# Shaping a nanobody against a bacteriocin immunity protein

How can a binder cover a greasy patch while satisfying the charges around it? The target, a bacteriocin immunity protein from Lactobacillales, poses this problem with a helix rich in leucine and alanine, bordered by charged and polar side chains.

Target sequence: MSRSEKAKAMMDQISRAYGDREVKRYPEVQKLLLENAQLLEKTEDCGLVATKICKGLALFALAHQPDFPKALGELHNQLKKEATKYDATALATILLPMWF

Starting nanobody: EVQLLESGGGLVQPGGSLRLSCAASGFIASDEIMSWVRQAPGKGPEWVSGIYWDEDLTYYARSVKGRFTISRDNSKNTLYLQMNSLRAEDTAVYYCARIRVEFLPDYVIARILYRGQGTLVTVSS

Predicted structure:
């Protein structure tokens, strides 16, 4: 798939989440999605855009999990392959009850 | 091995301010959220705020938004929490934590990779 075809597909994914009724309740997420849609349109840099969106969604999820819109989880899972990340889980894991 | 050491806790009056520090050792990955988590006496833990280590992307729990500011200094490998307009309900042990969020088809998991020993903040007249 060409860079332009990937960017168009990603733009569709972002647009669907942006228009979701539950997502519209959260101005912070609307801003995140809009700014990154604009960045994607200008640069066609799917890796950068996916990274920025996935990081923002992870922070939002920590603050809002009981009310976290399902469409944002779907968007994250659609974008995660394009996102850049390090694999640095050599640390001991402690699970807290998820919601505080 | 990564270690986290919190400091800066103490006794403060309502309306006062306090600045917490968390010295981290070791590498912090780009997909980890450096966070403050607090636990009040007799209550479960509450996530307060988080920041990514490679960019200025931050978020706050509703209970502290507008009053607390999270920041980082990568040259010192240190996380900060500036706490203003403190209230009695802010009394808690504050922990510095490394968190990774995992998205599954139907739910989201917050995984705590490591947590410090905590620093006590008491807000009392």
């Amino acid at each position: 798939m060409s860079r332009s075809e990937k960017a168009k597909a990603m733009m569709d994914q972002i647009s669907r989440a942006y228009g979701d009724r539950e997502v519209k309740r959260y101005p912070e997420v609307q801003k995140l999605l809009l700014e990154n849609a604009q960045l994607l349109e200008k640069t066609e840099d799917c890796g950068l855009v996916a990274t920025k969106i996935c990081k923002g969604l992870a922070l939002f999820a920590l603050a809002h999990q009981p009310d976290f819109p399902k469409a944002l989880g779907e968007l994250h899972n659609q974008l995660k392959k394009e996102a850049t990340k390090y694999d640095a889980t050599a640390l001991a894991t402690i699970l807290l009850p998820m919601w505080f | 091995e990564v270690q986290l050491l919190e400091s800066g806790g103490g006794l403060v009056q309502p309306g006062g301010s306090l600045r917490l520090s968390c010295a981290a050792s070791g590498f912090i990955a780009s997909d980890e959220i450096m966070s403050w988590v607090r636990q009040a006496p007799g209550k479960g833990p509450e996530w307060v705020s988080g920041i990514y280590w490679d960019e200025d992307l931050t978020y706050y729990a509703r209970s502290v938004k507008g009053r607390f500011t999270i920041s980082r200094d990568n040259s010192k490998n240190t996380l900060y929490l500036q706490m203003n307009s403190l209230r009695a309900e802010d009394t808690a042990v504050y922990y510095c934590a490394r968190i990774r969020v995992e998205f599954l088809p139907d739910y989201v998991i917050a995984r705590i990779l490591y947590r410090g020993q905590g620093t006590l903040v008491t807000v009392s007249s």

All structures and binding outcomes here are computed, and none is measured. Numbering runs sequentially along each chain, not by an antibody scheme. Each mutant is compared with the reference, the best design so far, initially the starting nanobody.

## G50I/V108N/I112L

Binder Gly50 grazes target Leu59, while Val108 and Ile112 in CDR3 rest on target Phe68 and Ile94. Is this trio enhancing, neutral or detrimental for predicted affinity?

Strongly detrimental. No reliable pose emerges, so contacts cannot explain it. Crowding at position 50 or a polar amide against Phe68 could contribute.

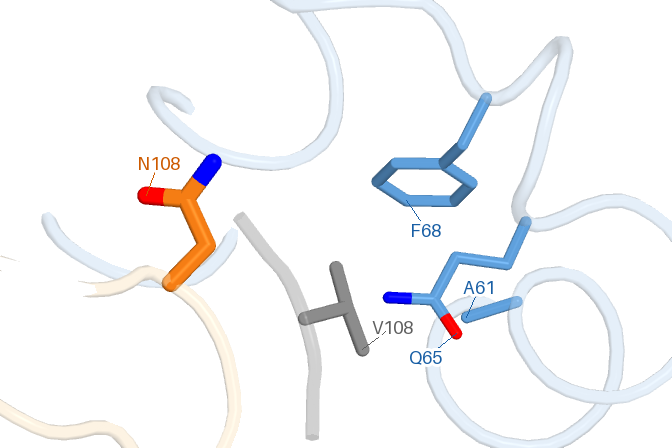
V108N laid onto the earlier pose, with the old side chain gray, the new orange, and target Ala61, Gln65 and Phe68 blue. These views use one predicted model apiece and draw its polar contacts as dashes; the description keeps to bonds found in a majority of the models.

## S35Y/P105N

Neither Ser35 in the binder's CDR1 nor Pro105 in its CDR3 touches the target consistently. Does replacing them sacrifice predicted binding strength?

Yes, and the pose becomes uncertain. The old residues may support the nanobody's own shape, serine by being small and proline by restraining its loop.

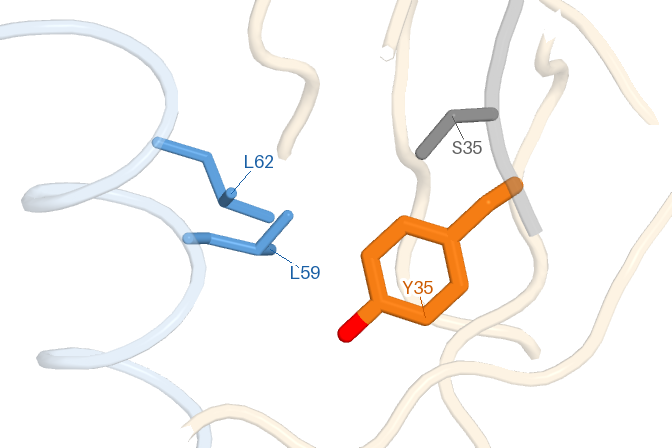
S35Y with target Leu59 and Leu62.

## D31E/E55A/Y59Q

Binder Asp31 brushes target Tyr86. In CDR2, Glu55 pairs with target Lys52 and Lys55, and Tyr59 lies across target Glu28, Leu59, Phe60, Ala63 and His64. Does modelled binding get worse or better?

Better, most likely, and this mutant becomes the reference. Glu31 stays peripheral and Ala55 gives up the salt bridges. Gln59 hydrogen-bonds to target Glu28 while still touching Leu59 and Ala63. A compact amide may suit that acidic edge, though this mutant cannot apportion the credit.

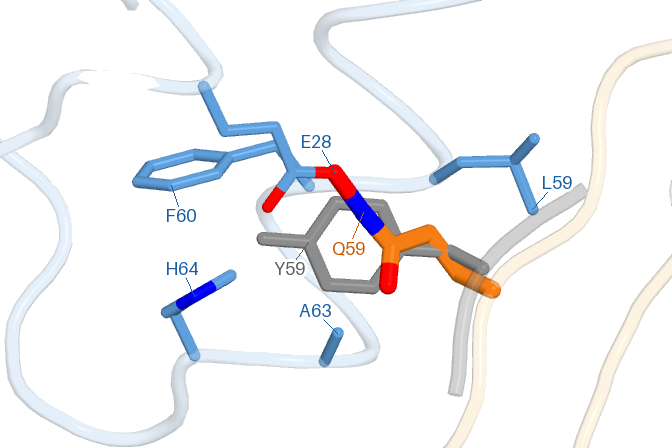
Y59Q with target Glu28, Leu59, Phe60, Ala63 and His64.

## E31D/Q59Y

Binder Glu31 skims target Tyr86 and Ala88, and Gln59 bonds to target Glu28. With both reverted, is predicted binding up, down or flat?

Down. Asp31 leans on target Tyr86, and Tyr59 covers more surface while keeping the Glu28 bond. However, binder Ser30 and Tyr52 each lose a hydrogen bond to target Lys55, which may outweigh the added packing.

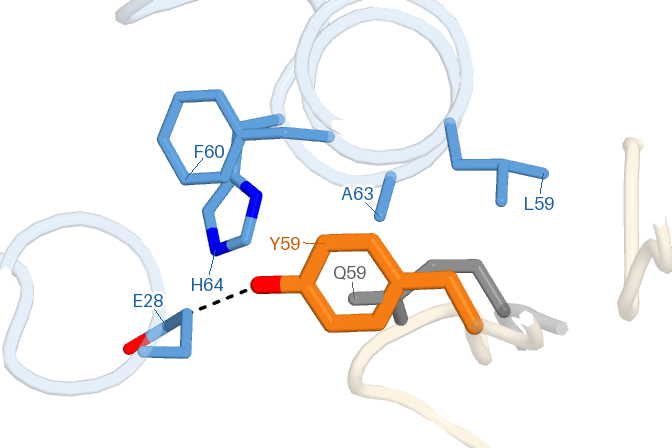
Q59Y with target Glu28, Leu59, Phe60, Ala63 and His64.

## S30D

Binder Ser30, in CDR1, hydrogen-bonds to target Lys55 through both backbone and side chain, and touches Tyr86. Does aspartate improve or worsen predicted binding?

It worsens it. Asp30 makes only glancing contact with Lys55. In this setting, an opposite charge nearby seems a poor exchange for well-placed hydrogen bonds.

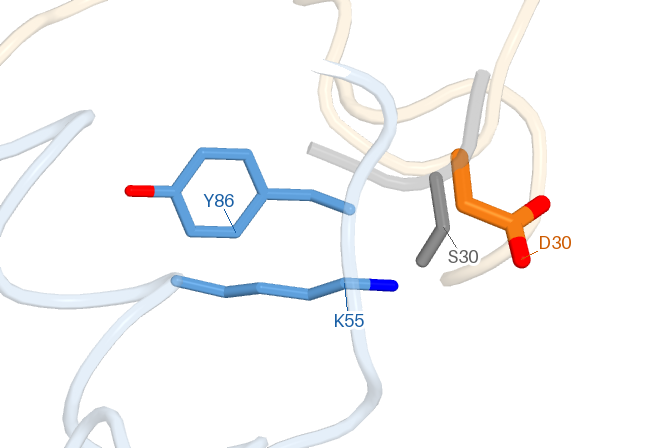
S30D with target Lys55 and Tyr86.

## Q59Y

Binder Gln59 bonds to target Glu28 and sits against Leu59 and Ala63. Is tyrosine alone enhancing, neutral or detrimental for computed affinity?

Detrimental. The ring keeps those partners and adds target Phe60 and His64, but binder Ser30 again loses a bond to target Lys55. This isolates a preference for glutamine, perhaps because the larger ring disturbs the fit elsewhere.

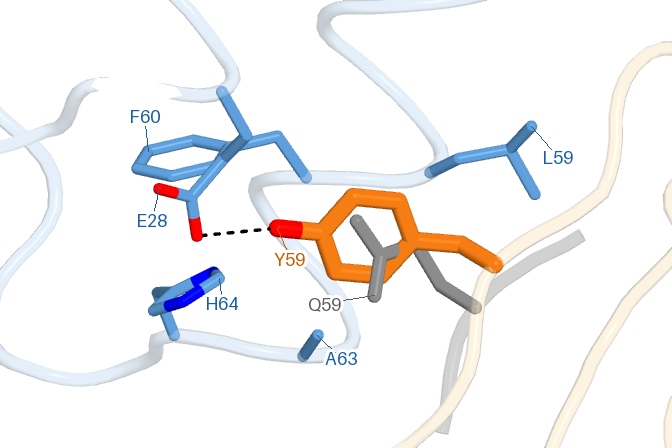
Q59Y alone, with target Glu28, Leu59, Phe60, Ala63 and His64.

## S30D/A110W

Binder Ser30 holds target Lys55, while Ala110 in CDR3 meets target Leu96 through packing and a bond between backbones. Does this pair sacrifice predicted strength?

No, predicted strength improves, and both substitutions enter the reference. The nanobody shifts, and Trp110 lies on target Leu62 and hydrogen-bonds to Gln65. Binder Asp106 gains a salt bridge to target Lys70, while Asp30 only grazes target Lys55 and Lys85. Since S30D alone is unfavorable, tryptophan probably drives the gain: its indole offers both a broad nonpolar face and a hydrogen-bond donor.

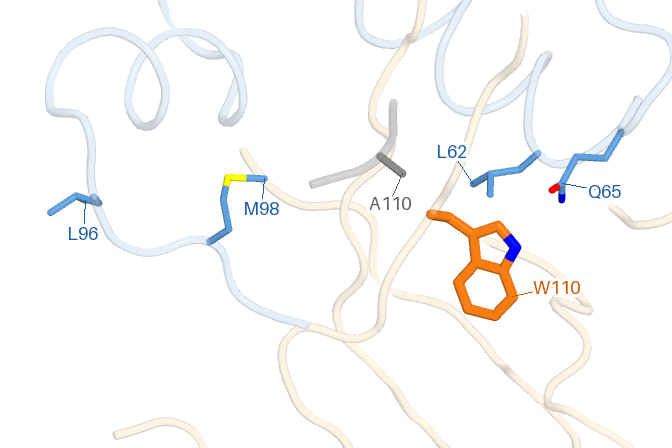
A110W with target Leu62, Gln65, Leu96 and Met98.

## E102Y/I112E

Binder Glu102 and Ile112, both in CDR3, have no lasting target contact in this reference. Should we expect worse or better binding?

Worse, most likely. Tyr102 reaches target Ile94, Glu112 finds no partner, and binder Asp106 loses its bridge to target Lys70. The substitutions may change how the loop presents its other residues.

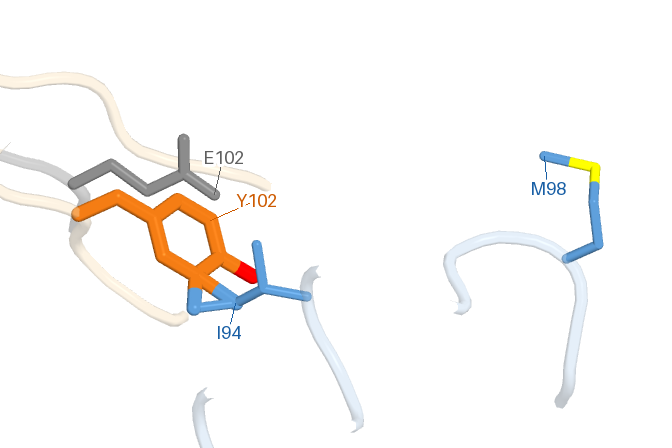
E102Y with target Ile94 and Met98.

## E31D/W110A/R111K

Binder Trp110 engages target Leu62 and Gln65, whereas binder Glu31 and Arg111 only skim the surface. Does modelled binding go up, go down or stay flat?

Down. In a shifted pose, Asp31 has no steady partner, Ala110 scarcely reaches Leu62, and Lys111 brushes target Ile94. Binder Phe103 and Val108 both leave target Ala61. Losing the indole is a plausible cause, though it is not isolated here.

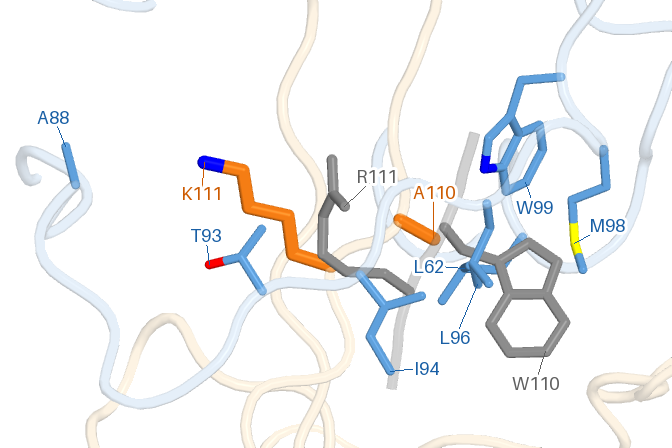
W110A/R111K with target residues including Leu62, Ile94 and Met98.

## Q59Y/R100K/E102D

Binder Gln59 bonds to target Glu28, Arg100 rests on target Leu91, and Glu102 has no steady partner. Do these substitutions improve or worsen predicted binding?

They worsen it greatly. The pose moves, Tyr59 packs without the Glu28 bond, and neither Lys100 nor Asp102 holds the target. Binder Ile33 and Ile99 leave target Leu62, and Trp110 loses its hydrogen bond. Every charge is conserved, so side-chain shape and reach probably matter.

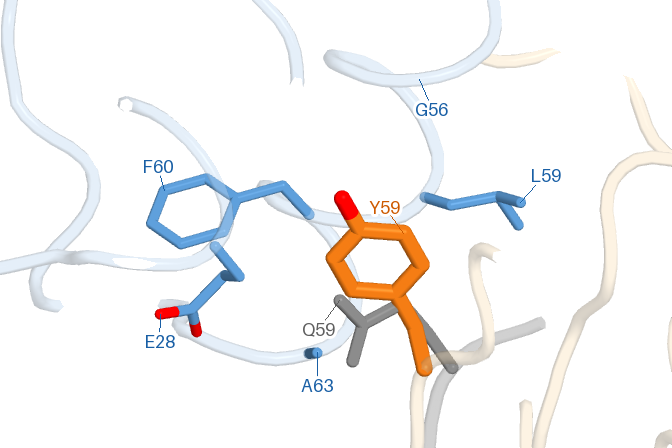
Q59Y with target Glu28, Gly56, Leu59, Phe60 and Ala63.

## I33L

Binder Ile33, in CDR1, sits against target Leu59 and Leu62. Is its isomer enhancing, neutral or detrimental for predicted affinity?

Enhancing, and this mutant becomes the reference. Leu33 keeps only the Leu59 contact, while binder Arg98 gains a salt bridge to target Asp87. Moving the branch away from the backbone may let the neighboring loops settle more comfortably.

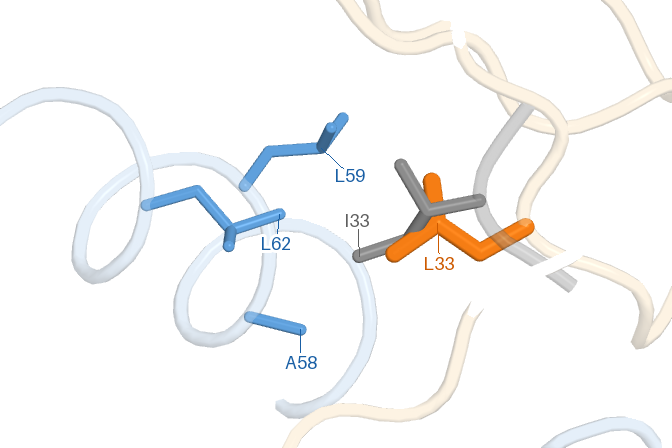
I33L with target Ala58, Leu59 and Leu62.

## G50A/D54F

In CDR2, binder Gly50 grazes target Leu59 and Asp54 forms a salt bridge with target Lys55. Does making both more hydrophobic sacrifice computed strength?

Yes, it does. Ala50 only brushes target Leu59 and Leu62, and Phe54 finds no stable contact. As the pose shifts, binder Asp30 swaps its salt bridge from target Lys85 to Lys55. Removing the acid at position 54 is a likely cost, though alanine may contribute.

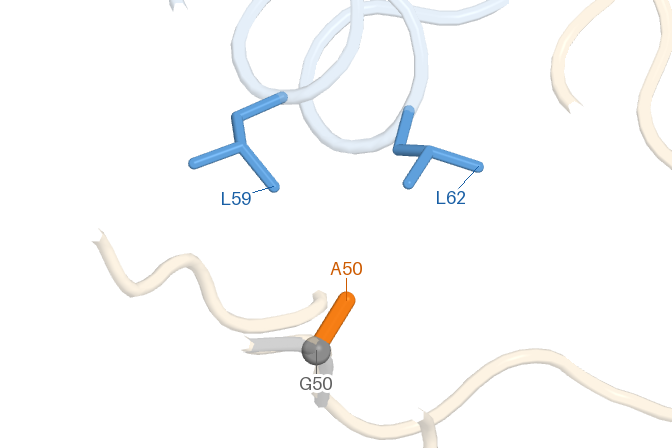
G50A with target Leu59 and Leu62, the old binder laid onto the new pose.

## W110A

Binder Trp110 covers target Leu62 and bonds to Gln65. With alanine as the only change, is predicted binding up, down or flat?

Sharply down. Ala110 makes a backbone bond to target Ile94 in an altered pose, but binder Ile99 leaves target Leu62 and CDR1 loses contacts with target Lys85 and Tyr86. The indole appears to position much of the interface.

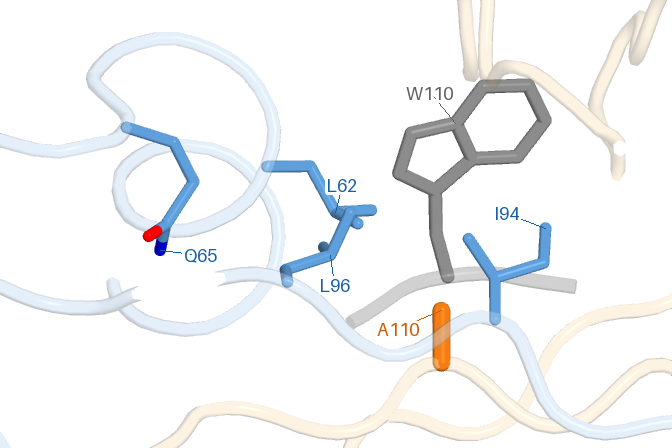
W110A with target Leu62, Gln65, Ile94 and Leu96.

## Y52V/D54Q/R111Y

Binder Tyr52 lies on target Lys55 and Leu59, Asp54 pairs with that lysine, and Arg111 skims target Leu95. Does this set improve or worsen modelled binding?

It worsens it. Val52 retains only Lys55, Gln54 and Tyr111 lack steady partners, and binder Asp30 loses its links to target Lys55 and Lys85 as the pose moves. A smaller side chain and a neutral amide probably hold this region less well.

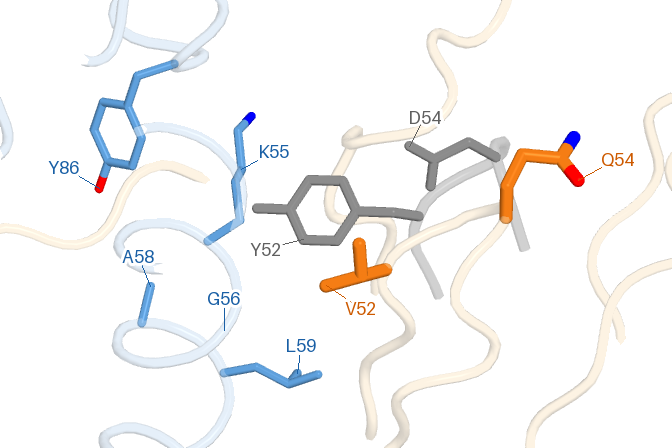
Y52V/D54Q with target Lys55, Gly56, Ala58, Leu59 and Tyr86.

## R100D/R111M

Binder Arg100 now bridges to target Asp87 and touches Thr89, while Arg111 grazes target Leu95. Is replacing both enhancing, neutral or detrimental for expected affinity?

Detrimental. Neither new residue keeps a target contact, and the shifted CDR1 loses its hold on target Lys85. Aspartate at position 100 may be repelled by Asp87, although methionine's share is unknown.

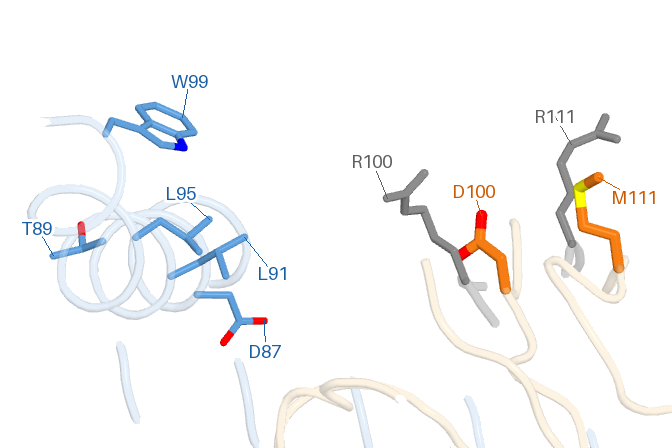
R100D/R111M with target Asp87, Thr89, Leu91, Leu95 and Trp99.

## E31K

Binder Glu31 rests against target Lys85 and Tyr86. Does reversing its charge make predicted binding worse or better?

Worse, most likely. Lys31 forms a salt bridge with target Asp87, but the pose shifts, binder Arg98 loses its own bridge there, and binder Asp30 loses its bonds to target Lys55 and Lys85. The new pair seems to displace a more useful network.

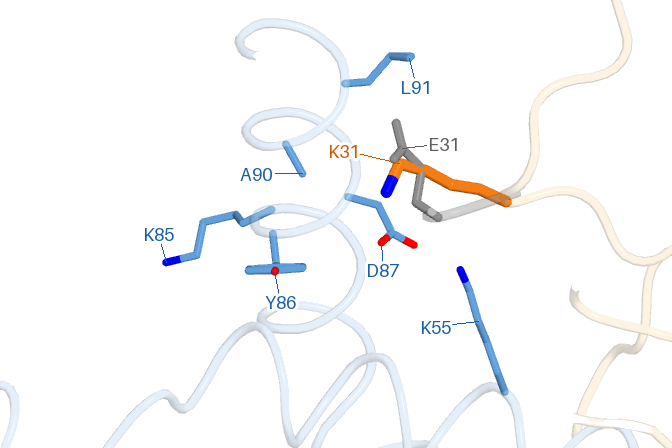
E31K with target residues including Lys55, Lys85, Tyr86 and Asp87.

## What this target wants from a binder

The best design carries S30D/D31E/I33L/E55A/Y59Q/A110W. It is predicted to bind far better than the start, with a confidently modelled interface.

Final sequence: EVQLLESGGGLVQPGGSLRLSCAASGFIADEELMSWVRQAPGKGPEWVSGIYWDADLTQYARSVKGRFTISRDNSKNTLYLQMNSLRAEDTAVYYCARIRVEFLPDYVIWRILYRGQGTLVTVSS

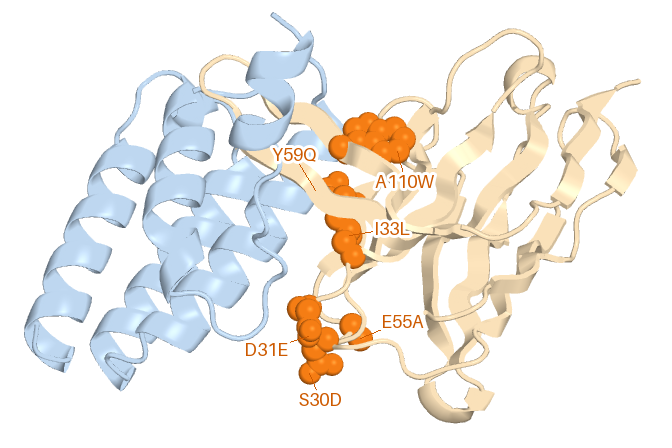
The final complex, with the target pale blue, the binder pale orange and side chains that differ from the start as orange spheres.

The predictions favor nonpolar cover for target Ala58, Leu59, Ala61, Leu62 and Phe68. The clearest preference is for binder Trp110, which combines packing with a bond to target Gln65. Leucine is preferred to isoleucine at binder position 33, and glutamine to tyrosine at 59, facing target Glu28. Binder Trp47, Tyr52, Ile99, Val101, Phe103 and Val108 complete the cover, though none is varied alone.

Around the rim, the favored design matches charges: binder Asp54 meets target Lys55, binder Asp30 and Glu31 lie by target Lys85, and binder Arg98 and Arg100 meet target Asp87. Asp30 is carried along with Trp110 and is unfavorable when introduced alone.

The predictions disfavor alanine at binder position 110, lysine at 31, and combinations that remove Asp54 or Arg100. They also argue for caution with residues that touch nothing, and against judging a substitution by its new contacts without checking what is lost elsewhere.